The target is the propeptide PepSY and peptidase M4 protein of Methylophaga lonarensis, possibly a single domain of it.

Target sequence: MAMPGTLALADIDHRAARELRLSGKILPLERIIEVVREVKTGIIIETELEFEKGRYIYEVEILDDDGLVWEIELDAATAEILKIELDD

Starting binder: QKRIIKILEYFAFNLLKPIYSKKKAREVSKIFSEKPSYSRETIISILKIFRSGYKELLKKLENDDLDDFPYVFFLEMYKQVDELIKEYEQ

A model of the two together, with the target as the first chain:
């Protein structure tokens, strides 16, 4: 079967994130959302998991009460907030 | 209100993304910015459609690991839509 490009990429990202969570290398997304909720009020509109410079990063985008979009980056293993930035 | 239009667009985009391509989902979700405003009743009706859509997505994912990234993300979407409905119905 020729792999559908979009579906195959989504499955790999999903499978990789699951394996990392089960092996204890990243925290569950629920824990990341809890931390984000403690530092920023708004509507979570996007979440992504990335690997940068030897560590896993959760990126969360949140739409604030003023209609501005913020990007919050967290260390995926510890939930330490690394960056909070207005996303133009 | 501009914020509510953005909210409707984002909820629509995330609901459509698993069904369509990312580009198509973005394109279709922009229908909400074609009007400058919506009545309170219309906003509630749209949010209820989104809530039902997210609930159906969650049902399809229930056969998977419930701690998986897609399930947790769509559960958060569902909870946020439900909260907004409650706020608008007050």
């Amino acid at each position: 079967m020729a792999m559908p490009g979009t579906l195959a990429l989504a499955d790999i990202d999903h499978r990789a994130a699951r394996e990392l969570r089960l092996s204890g290398k990243i925290l569950p997304l629920e824990r990341i959302i809890e931390v984000v909720r403690e530092v920023k009020t708004g509507i979570i509109i996007e979440t992504e998991l990335e690997f940068e410079k030897g560590r896993y990063i959760y990126e969360v985008e949140i739409l604030d009460d003023d209609g501005l979009v913020w990007e919050i980056e967290l260390d995926a293993a510890t939930a330490e907030i690394l960056k909070i930035e207005l996303d133009d | 209100q501009k914020r509510i239009i953005k909210i409707l667009e984002y909820f629509a985009f995330n609901l459509l993304k698993p069904i369509y391509s990312k580009k198509k989902a973005r394109e279709v979700s922009k229908i909400f910015s074609e009007k400058p405003s919506y009545s309170r009743e219309t906003i509630i009706s749209i949010l209820k459609i989104f809530r039902s859509g997210y609930k159906e997505l969650l049902k399809k994912l229930e056969n998977d690991d419930l701690d998986d990234f897609p399930y947790v993300f769509f559960l958060e979407m569902y909870k946020q839509v439900d909260e907004l409905i409650k706020e608008y119905e007050q």

All structures and binding outcomes here are computed predictions, and none has been measured.

Design 1. Is D68Q/Q80W predicted to improve the starting binder, or is it a liability?

Result: It's a large liability, and no reliable bound structure emerges. The binder's loop residue Asp68 forms salt bridges with target Arg18 and Arg21, which uncharged glutamine cannot do. Binder Gln80, in helix 4, hydrogen-bonds to target Arg37 and the Ile44 backbone, an arrangement that bulky tryptophan is unlikely to reproduce. Either mutation could be responsible. The starting binder remains the current lead, and each design builds on the lead alone.

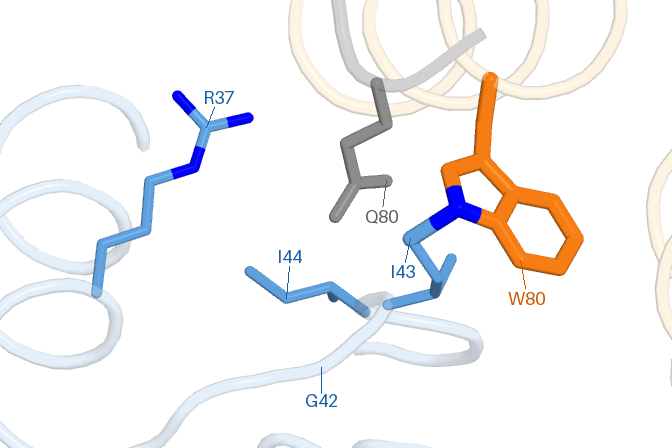
Q80W near target Arg37, Ile43 and Ile44, with the old side chain gray, the new one orange and target residues blue. Dashes in these pictures mark polar contacts in a single prediction; the text follows the consensus of the predictions, so the two can differ.

Design 2. Which label fits the predicted effect of L8F: beneficial, detrimental or neutral?

Result: Neutral, so it is not kept. Neither leucine nor phenylalanine at this helix 1 position engages the target. Binder Met77 loses touch with target Ile44 at no evident cost, suggesting that this contact is dispensable.

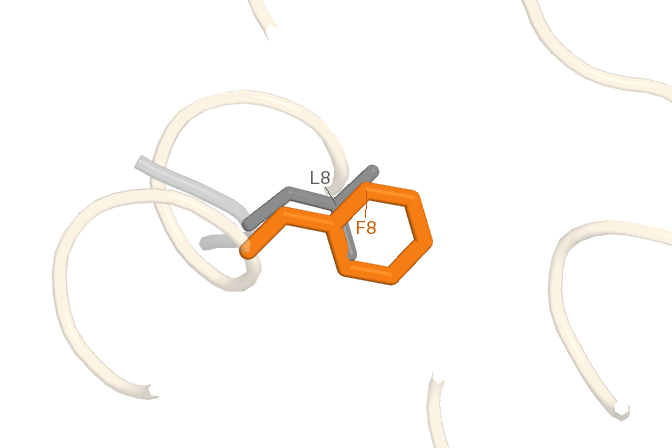
L8F, with no target residue close enough to draw.

Design 3. Does V72Q leave predicted binding intact?

Result: No, it impairs it. In helix 4, binder Val72 rests against target Leu29 and Glu30, whereas glutamine keeps only Leu29. A longer, polar side chain probably fits this spot less well than compact, nonpolar valine.

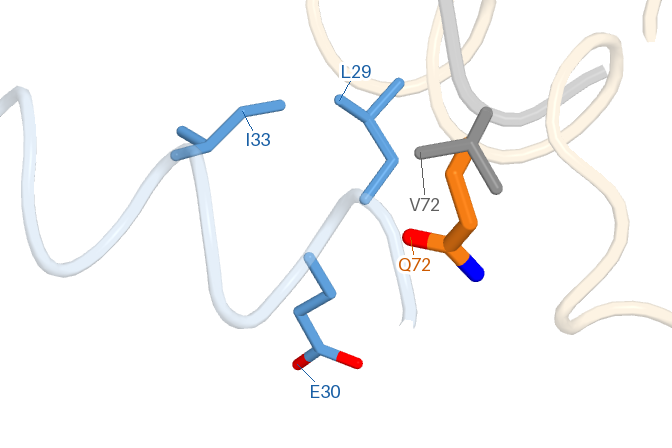
V72Q beside target Leu29, Glu30 and Ile33.

Design 4. Is R3A/F69L expected to improve binding, or is it a liability?

Result: Neither; it's neutral, and the lead stays. In helix 1, binder Arg3 gives up its salt bridge with target Asp65 and its hydrogen bonds to the Asp64 and Asp65 backbone, leaving alanine simply touching Asp65. In helix 4, Phe69 lies against target Leu29, Thr47 and Tyr58, while leucine meets Ala17, Leu29 and Leu49. Both mutations may be harmless, or their effects may cancel.

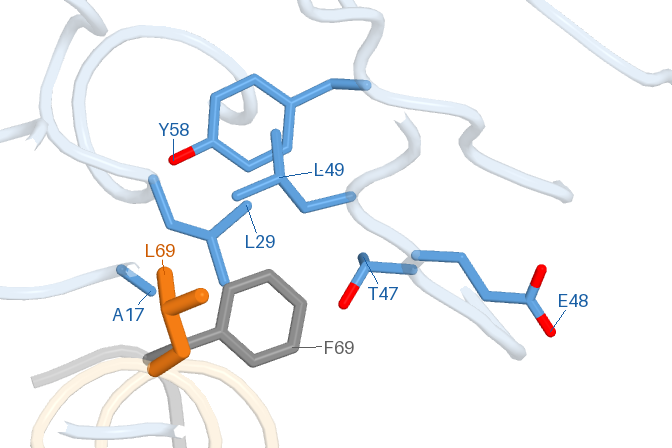
F69L among target Ala17, Leu29, Thr47, Leu49 and Tyr58.

Design 5. Is F69M beneficial, detrimental or neutral for predicted binding?

Result: Beneficial, and this design becomes the current lead. Binder Met69 keeps the contact with target Tyr58 and trades Leu29 and Thr47 for Glu48 and Leu49. Its flexible, unbranched side chain plausibly settles against the target's strands better than a rigid ring does.

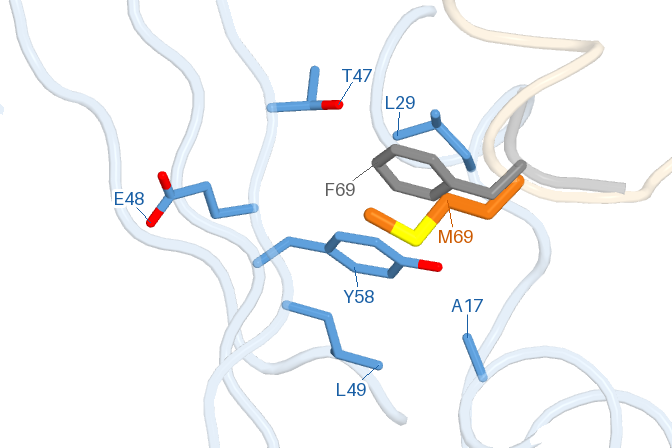
F69M among target Leu29, Thr47, Glu48, Leu49 and Tyr58.

Design 6. Does modelled binding survive P70Q/Q80F intact?

Result: No, it is severely impaired. In helix 4, binder Pro70 touches target His14, and glutamine does not. Phe80 still meets target Ile43 but cannot make the hydrogen bonds of Gln80 to Arg37 and the Ile44 backbone. Binder Asp65 and Asp67 also let go of target Arg21. Both designs with an aromatic residue at position 80 fare very badly, though each carries another mutation that could share the blame.

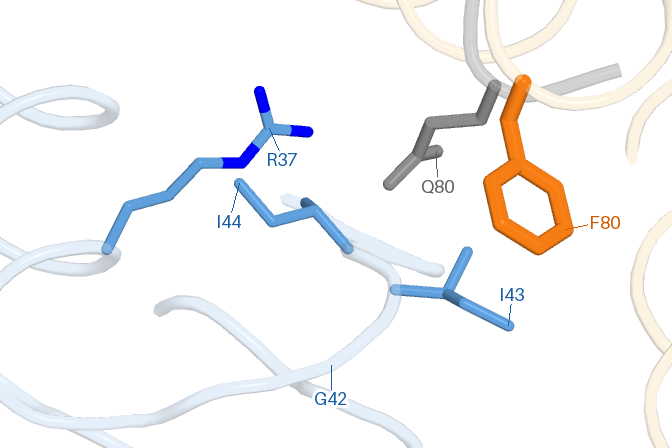
Q80F near target Arg37, Ile43 and Ile44.

Design 7. Does I7F improve predicted binding, or is it a liability?

Result: It's a large liability. Phenylalanine in helix 1 touches the same target residues as Ile7, namely Ile43 and Leu63. Binder Arg3 loses its contacts with target Asp64 and Gly67, while binder Asp67 gains a salt bridge with target Arg21. These shifts do not explain so large a drop, although the bigger ring may disturb how the helix sits.

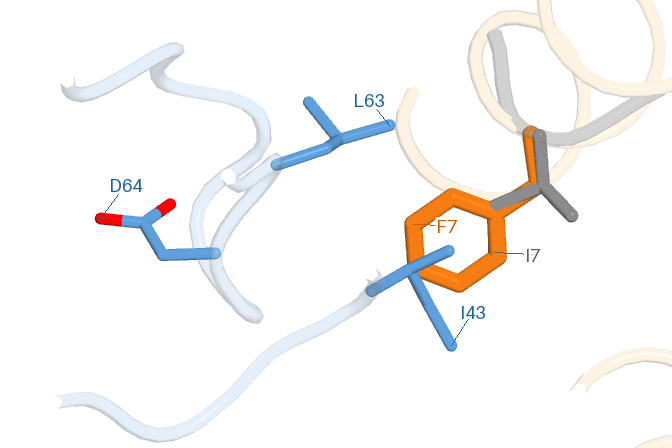
I7F beside target Ile43, Leu63 and Asp64.

Design 8. Which label suits P18Y/D67Q in the prediction: beneficial, detrimental or neutral?

Result: Neutral, so neither mutation is kept. Binder position 18, in helix 1, stays off the target. In the loop, Gln67 preserves the backbone hydrogen bond of Asp67 to target Arg21, adds a further hydrogen bond to it and touches Pro28. It also removes a negative charge near target Glu30, yet these attractive features bring no net gain.

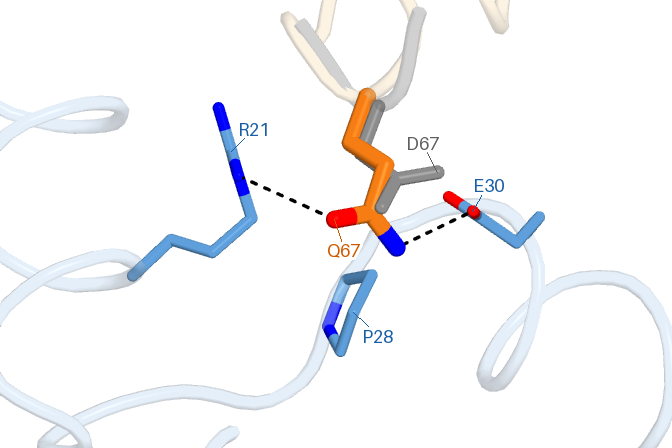
D67Q near target Arg21, Pro28 and Glu30.

Design 9. Is I19L expected to leave binding intact?

Result: Yes, essentially untouched, and the lead is unchanged. Binder Ile19, in helix 1, has no lasting contact with the target, and neither does its isomer leucine.

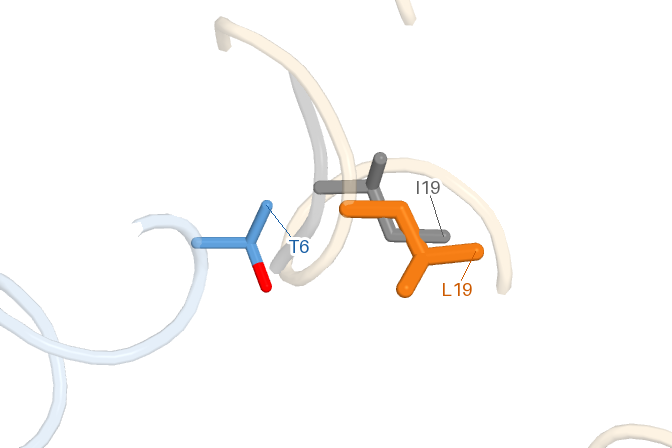
I19L with target Thr6.

Design 10. Is I19H predicted to improve binding, or is it a liability?

Result: Neither; it's neutral and is set aside. Histidine also fails to engage the target. That both a nonpolar side chain and a polar ring are tolerated suggests that binder position 19 matters little to the interface.

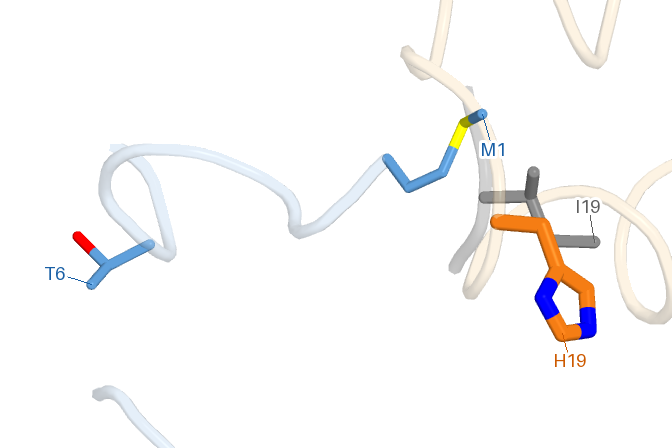
I19H with target Met1 and Thr6.

Design 11. Is the computed effect of P18G beneficial, detrimental or neutral?

Result: Neutral, and the lead stands. Glycine gives the binder's backbone much more freedom than proline, but neither residue holds on to the target here.

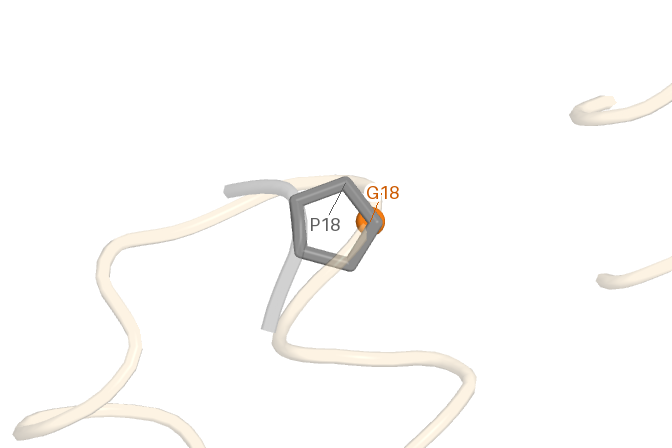
P18G, with the old binder laid onto the new pose and no target residue close enough to draw.

Design 12. Does F11H/Y20F leave predicted binding intact?

Result: No, it impairs it greatly. Binder Phe11, in helix 1, covers target Ile43, and the smaller, more polar histidine loses that contact. Binder Glu76 also parts from target Ile33, and Gln80 loses its hydrogen bond to target Arg37. Loop position 20 is off the interface either way, making F11H the likelier cause, though it is not tested alone.

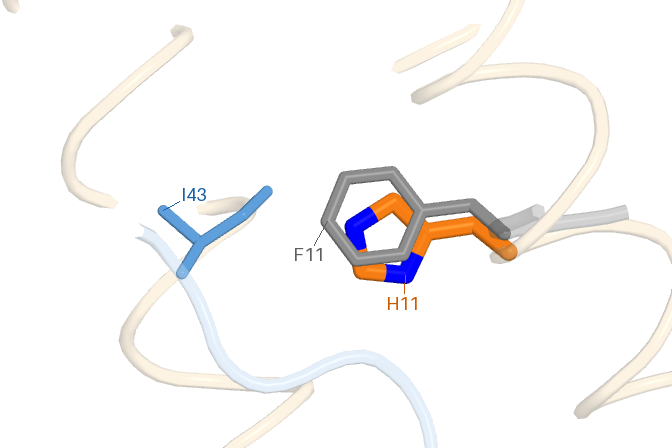
F11H beside target Ile43.

Design 13. Does D67T/M77S improve modelled binding, or is it a liability?

Result: It's a liability. Binder Thr67 loses the hold that Asp67 has on target Arg21, and in helix 4, small, polar Ser77 loses the contact of Met77 with target Ile44. Since that Ile44 contact disappears harmlessly in design 2, the loop mutation is the stronger suspect, but the effects are not separated.

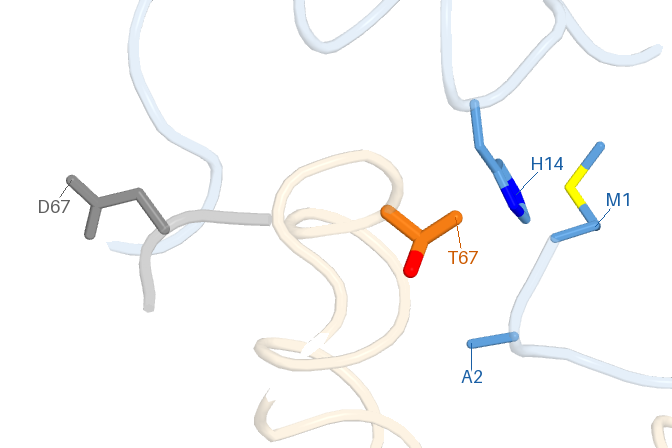
D67T with target Met1, Ala2 and His14, the old binder laid onto the new pose.

Design 14. Which label describes the expected effect of K6M/Y20L: beneficial, detrimental or neutral?

Result: Neutral, so the lead is retained. In helix 1, methionine lies against target Leu63 as Lys6 does, but cannot hydrogen-bond to the backbone of target Gly67. The nonpolar stretch of the side chain may therefore be enough. Binder Leu20, like Tyr20, stays clear of the target.

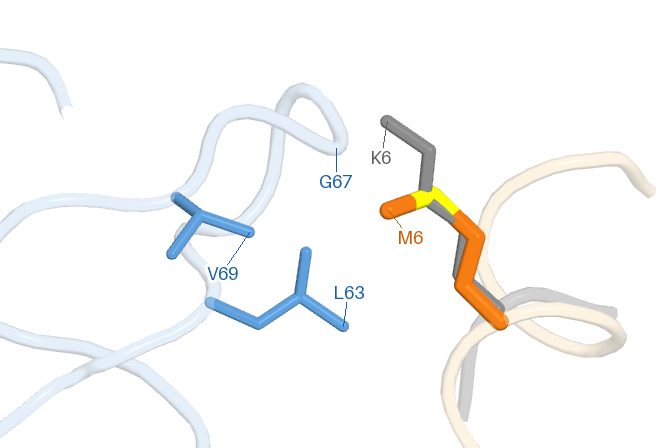
K6M near target Leu63, Gly67 and Val69.

Design 15. Is binding predicted to remain intact with R3V?

Result: Yes, essentially untouched, and Arg3 stays in the lead. Valine gives up the salt bridge with target Asp65 and the hydrogen bond to the Asp64 backbone, and instead leans on target Asp65, Asp66 and Gly67. Together with design 4, this suggests that the arginine's charge adds little, perhaps because water competes for such pairings.

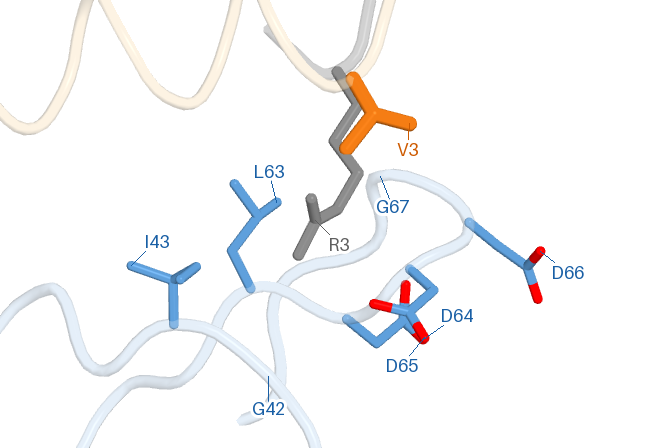
R3V beside target Asp64, Asp65, Asp66 and Gly67.

Design 16. Is V72M expected to improve binding, or is it a liability?

Result: It's a large liability. Methionine touches target Leu29 and Glu30 just as valine does, so the local contacts do not explain the drop. Elsewhere, binder Ile7 leaves target Ile43, and binder Asp67 rearranges into a salt bridge with target Arg21. With both glutamine and methionine faring worse, position 72 probably lacks room for a long side chain, polar or not.

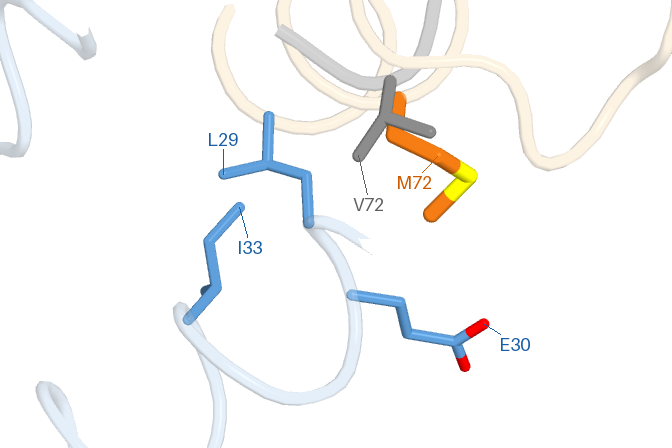
V72M beside target Leu29, Glu30 and Ile33.

Design 17. Is D67E/V81A predicted to be beneficial, detrimental or neutral?

Result: Beneficial, and both mutations enter the current lead. Binder Glu67 keeps the backbone hydrogen bond to target Arg21 and, being longer than aspartate, adds a salt bridge with it, while still lying near the like-charged target Glu30. Position 81, in helix 4, touches the target neither before nor after. Binder Met69 gains target Ala17 and Glu76 gains target Ile44, while binder Ile7 and Met77 lose target Ile43 and Ile44 respectively. The salt bridge is a plausible contributor, but D67E is not tested alone, and a similar bridge does not rescue designs 7 and 16.

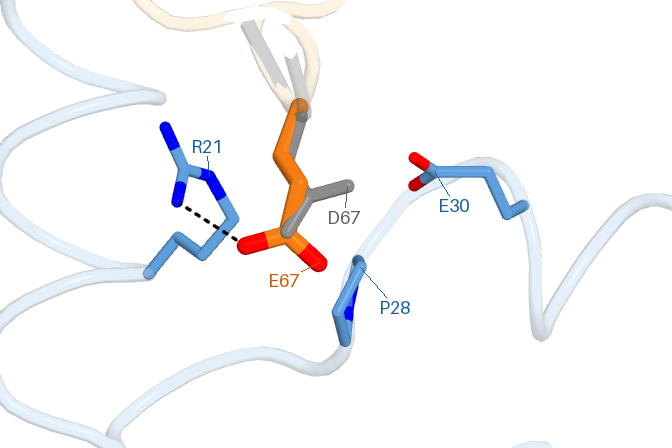
D67E near target Arg21, Pro28 and Glu30.

Design 18. Does Q1N/K23E leave computed binding intact?

Result: Yes, essentially untouched, and neither is carried forward. Binder position 1, at the chain's tip, and position 23, in helix 2, are away from the target, which probably explains why even a charge reversal is tolerated.

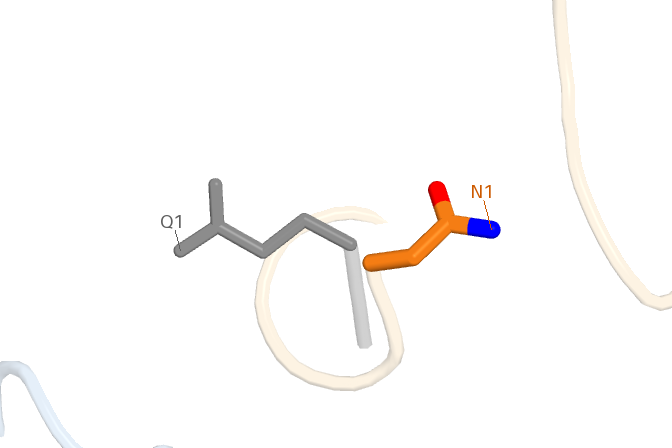
Q1N, with no target residue close enough to draw.

Design 19. Does S21G/V28L improve predicted binding, or is it a liability?

Result: Neither; it's neutral, and the lead holds. Binder position 21, in a loop, and position 28, in helix 2, engage the target with neither the old nor the new side chains.

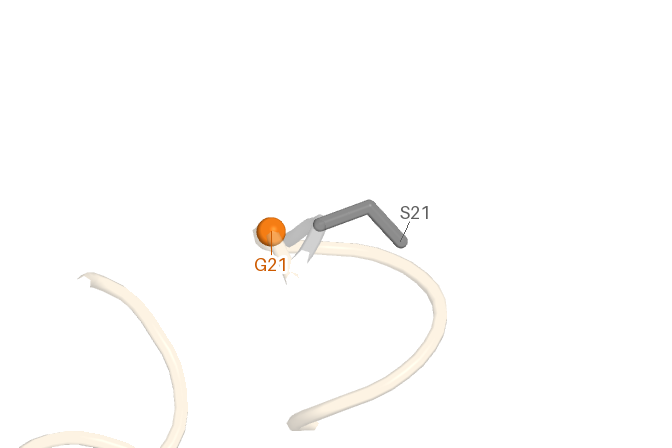
S21G, with no target residue close enough to draw.

The best design overall is design 17, which carries D67E/F69M/V81A. It has a confidently modelled interface and is predicted to bind better than the starting binder.

Final binder: QKRIIKILEYFAFNLLKPIYSKKKAREVSKIFSEKPSYSRETIISILKIFRSGYKELLKKLENDDLEDMPYVFFLEMYKQADELIKEYEQ

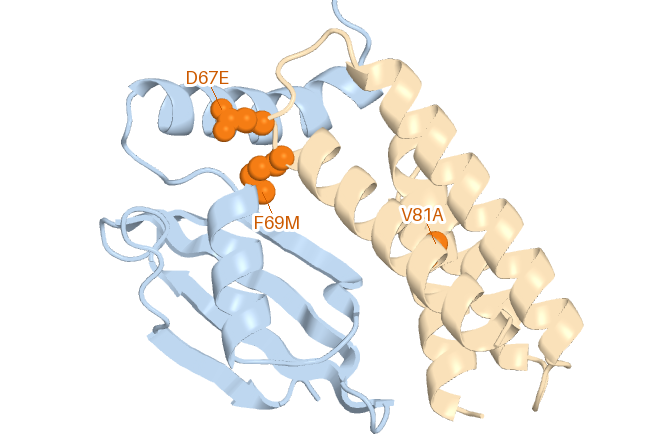
The whole final complex, with the target pale blue, the binder pale orange and the side chains that differ from the start as orange spheres.

The predictions favor a binder that lays mostly nonpolar side chains along the target's strands. From helix 1, Ile7 meets target Leu63, Tyr10 meets Ile45 and Val69, and Phe11 covers Ile43. From helix 4, Phe73 spans target Ile45 to Thr47, and flexible Met69, the only improvement isolated to one mutation, sits among target Ala17, Leu29, Glu48, Leu49 and Tyr58. Position 72 is best left as compact valine.

Around these, the favored design answers the target's arginines with acidic or hydrogen-bonding side chains. Binder Asp65, Glu67 and Asp68 gather at target Arg21, with Asp68 also reaching Arg18. Binder Glu76 and Gln80 engage target Arg37, and Gln80 also bonds to the target's Ile44 backbone. Binder positions 3 and 6 appear to tolerate losing their charge, and the mutations tried at 1, 8, 18, 19, 21, 23 and 28 make little difference.

The predictions argue most directly against phenylalanine at position 7 and long side chains at 72. With less certainty, because the mutations come in pairs, they also disfavor aromatic residues at 80, histidine at 11, and changes that loosen the acidic loop's hold on the target's arginines.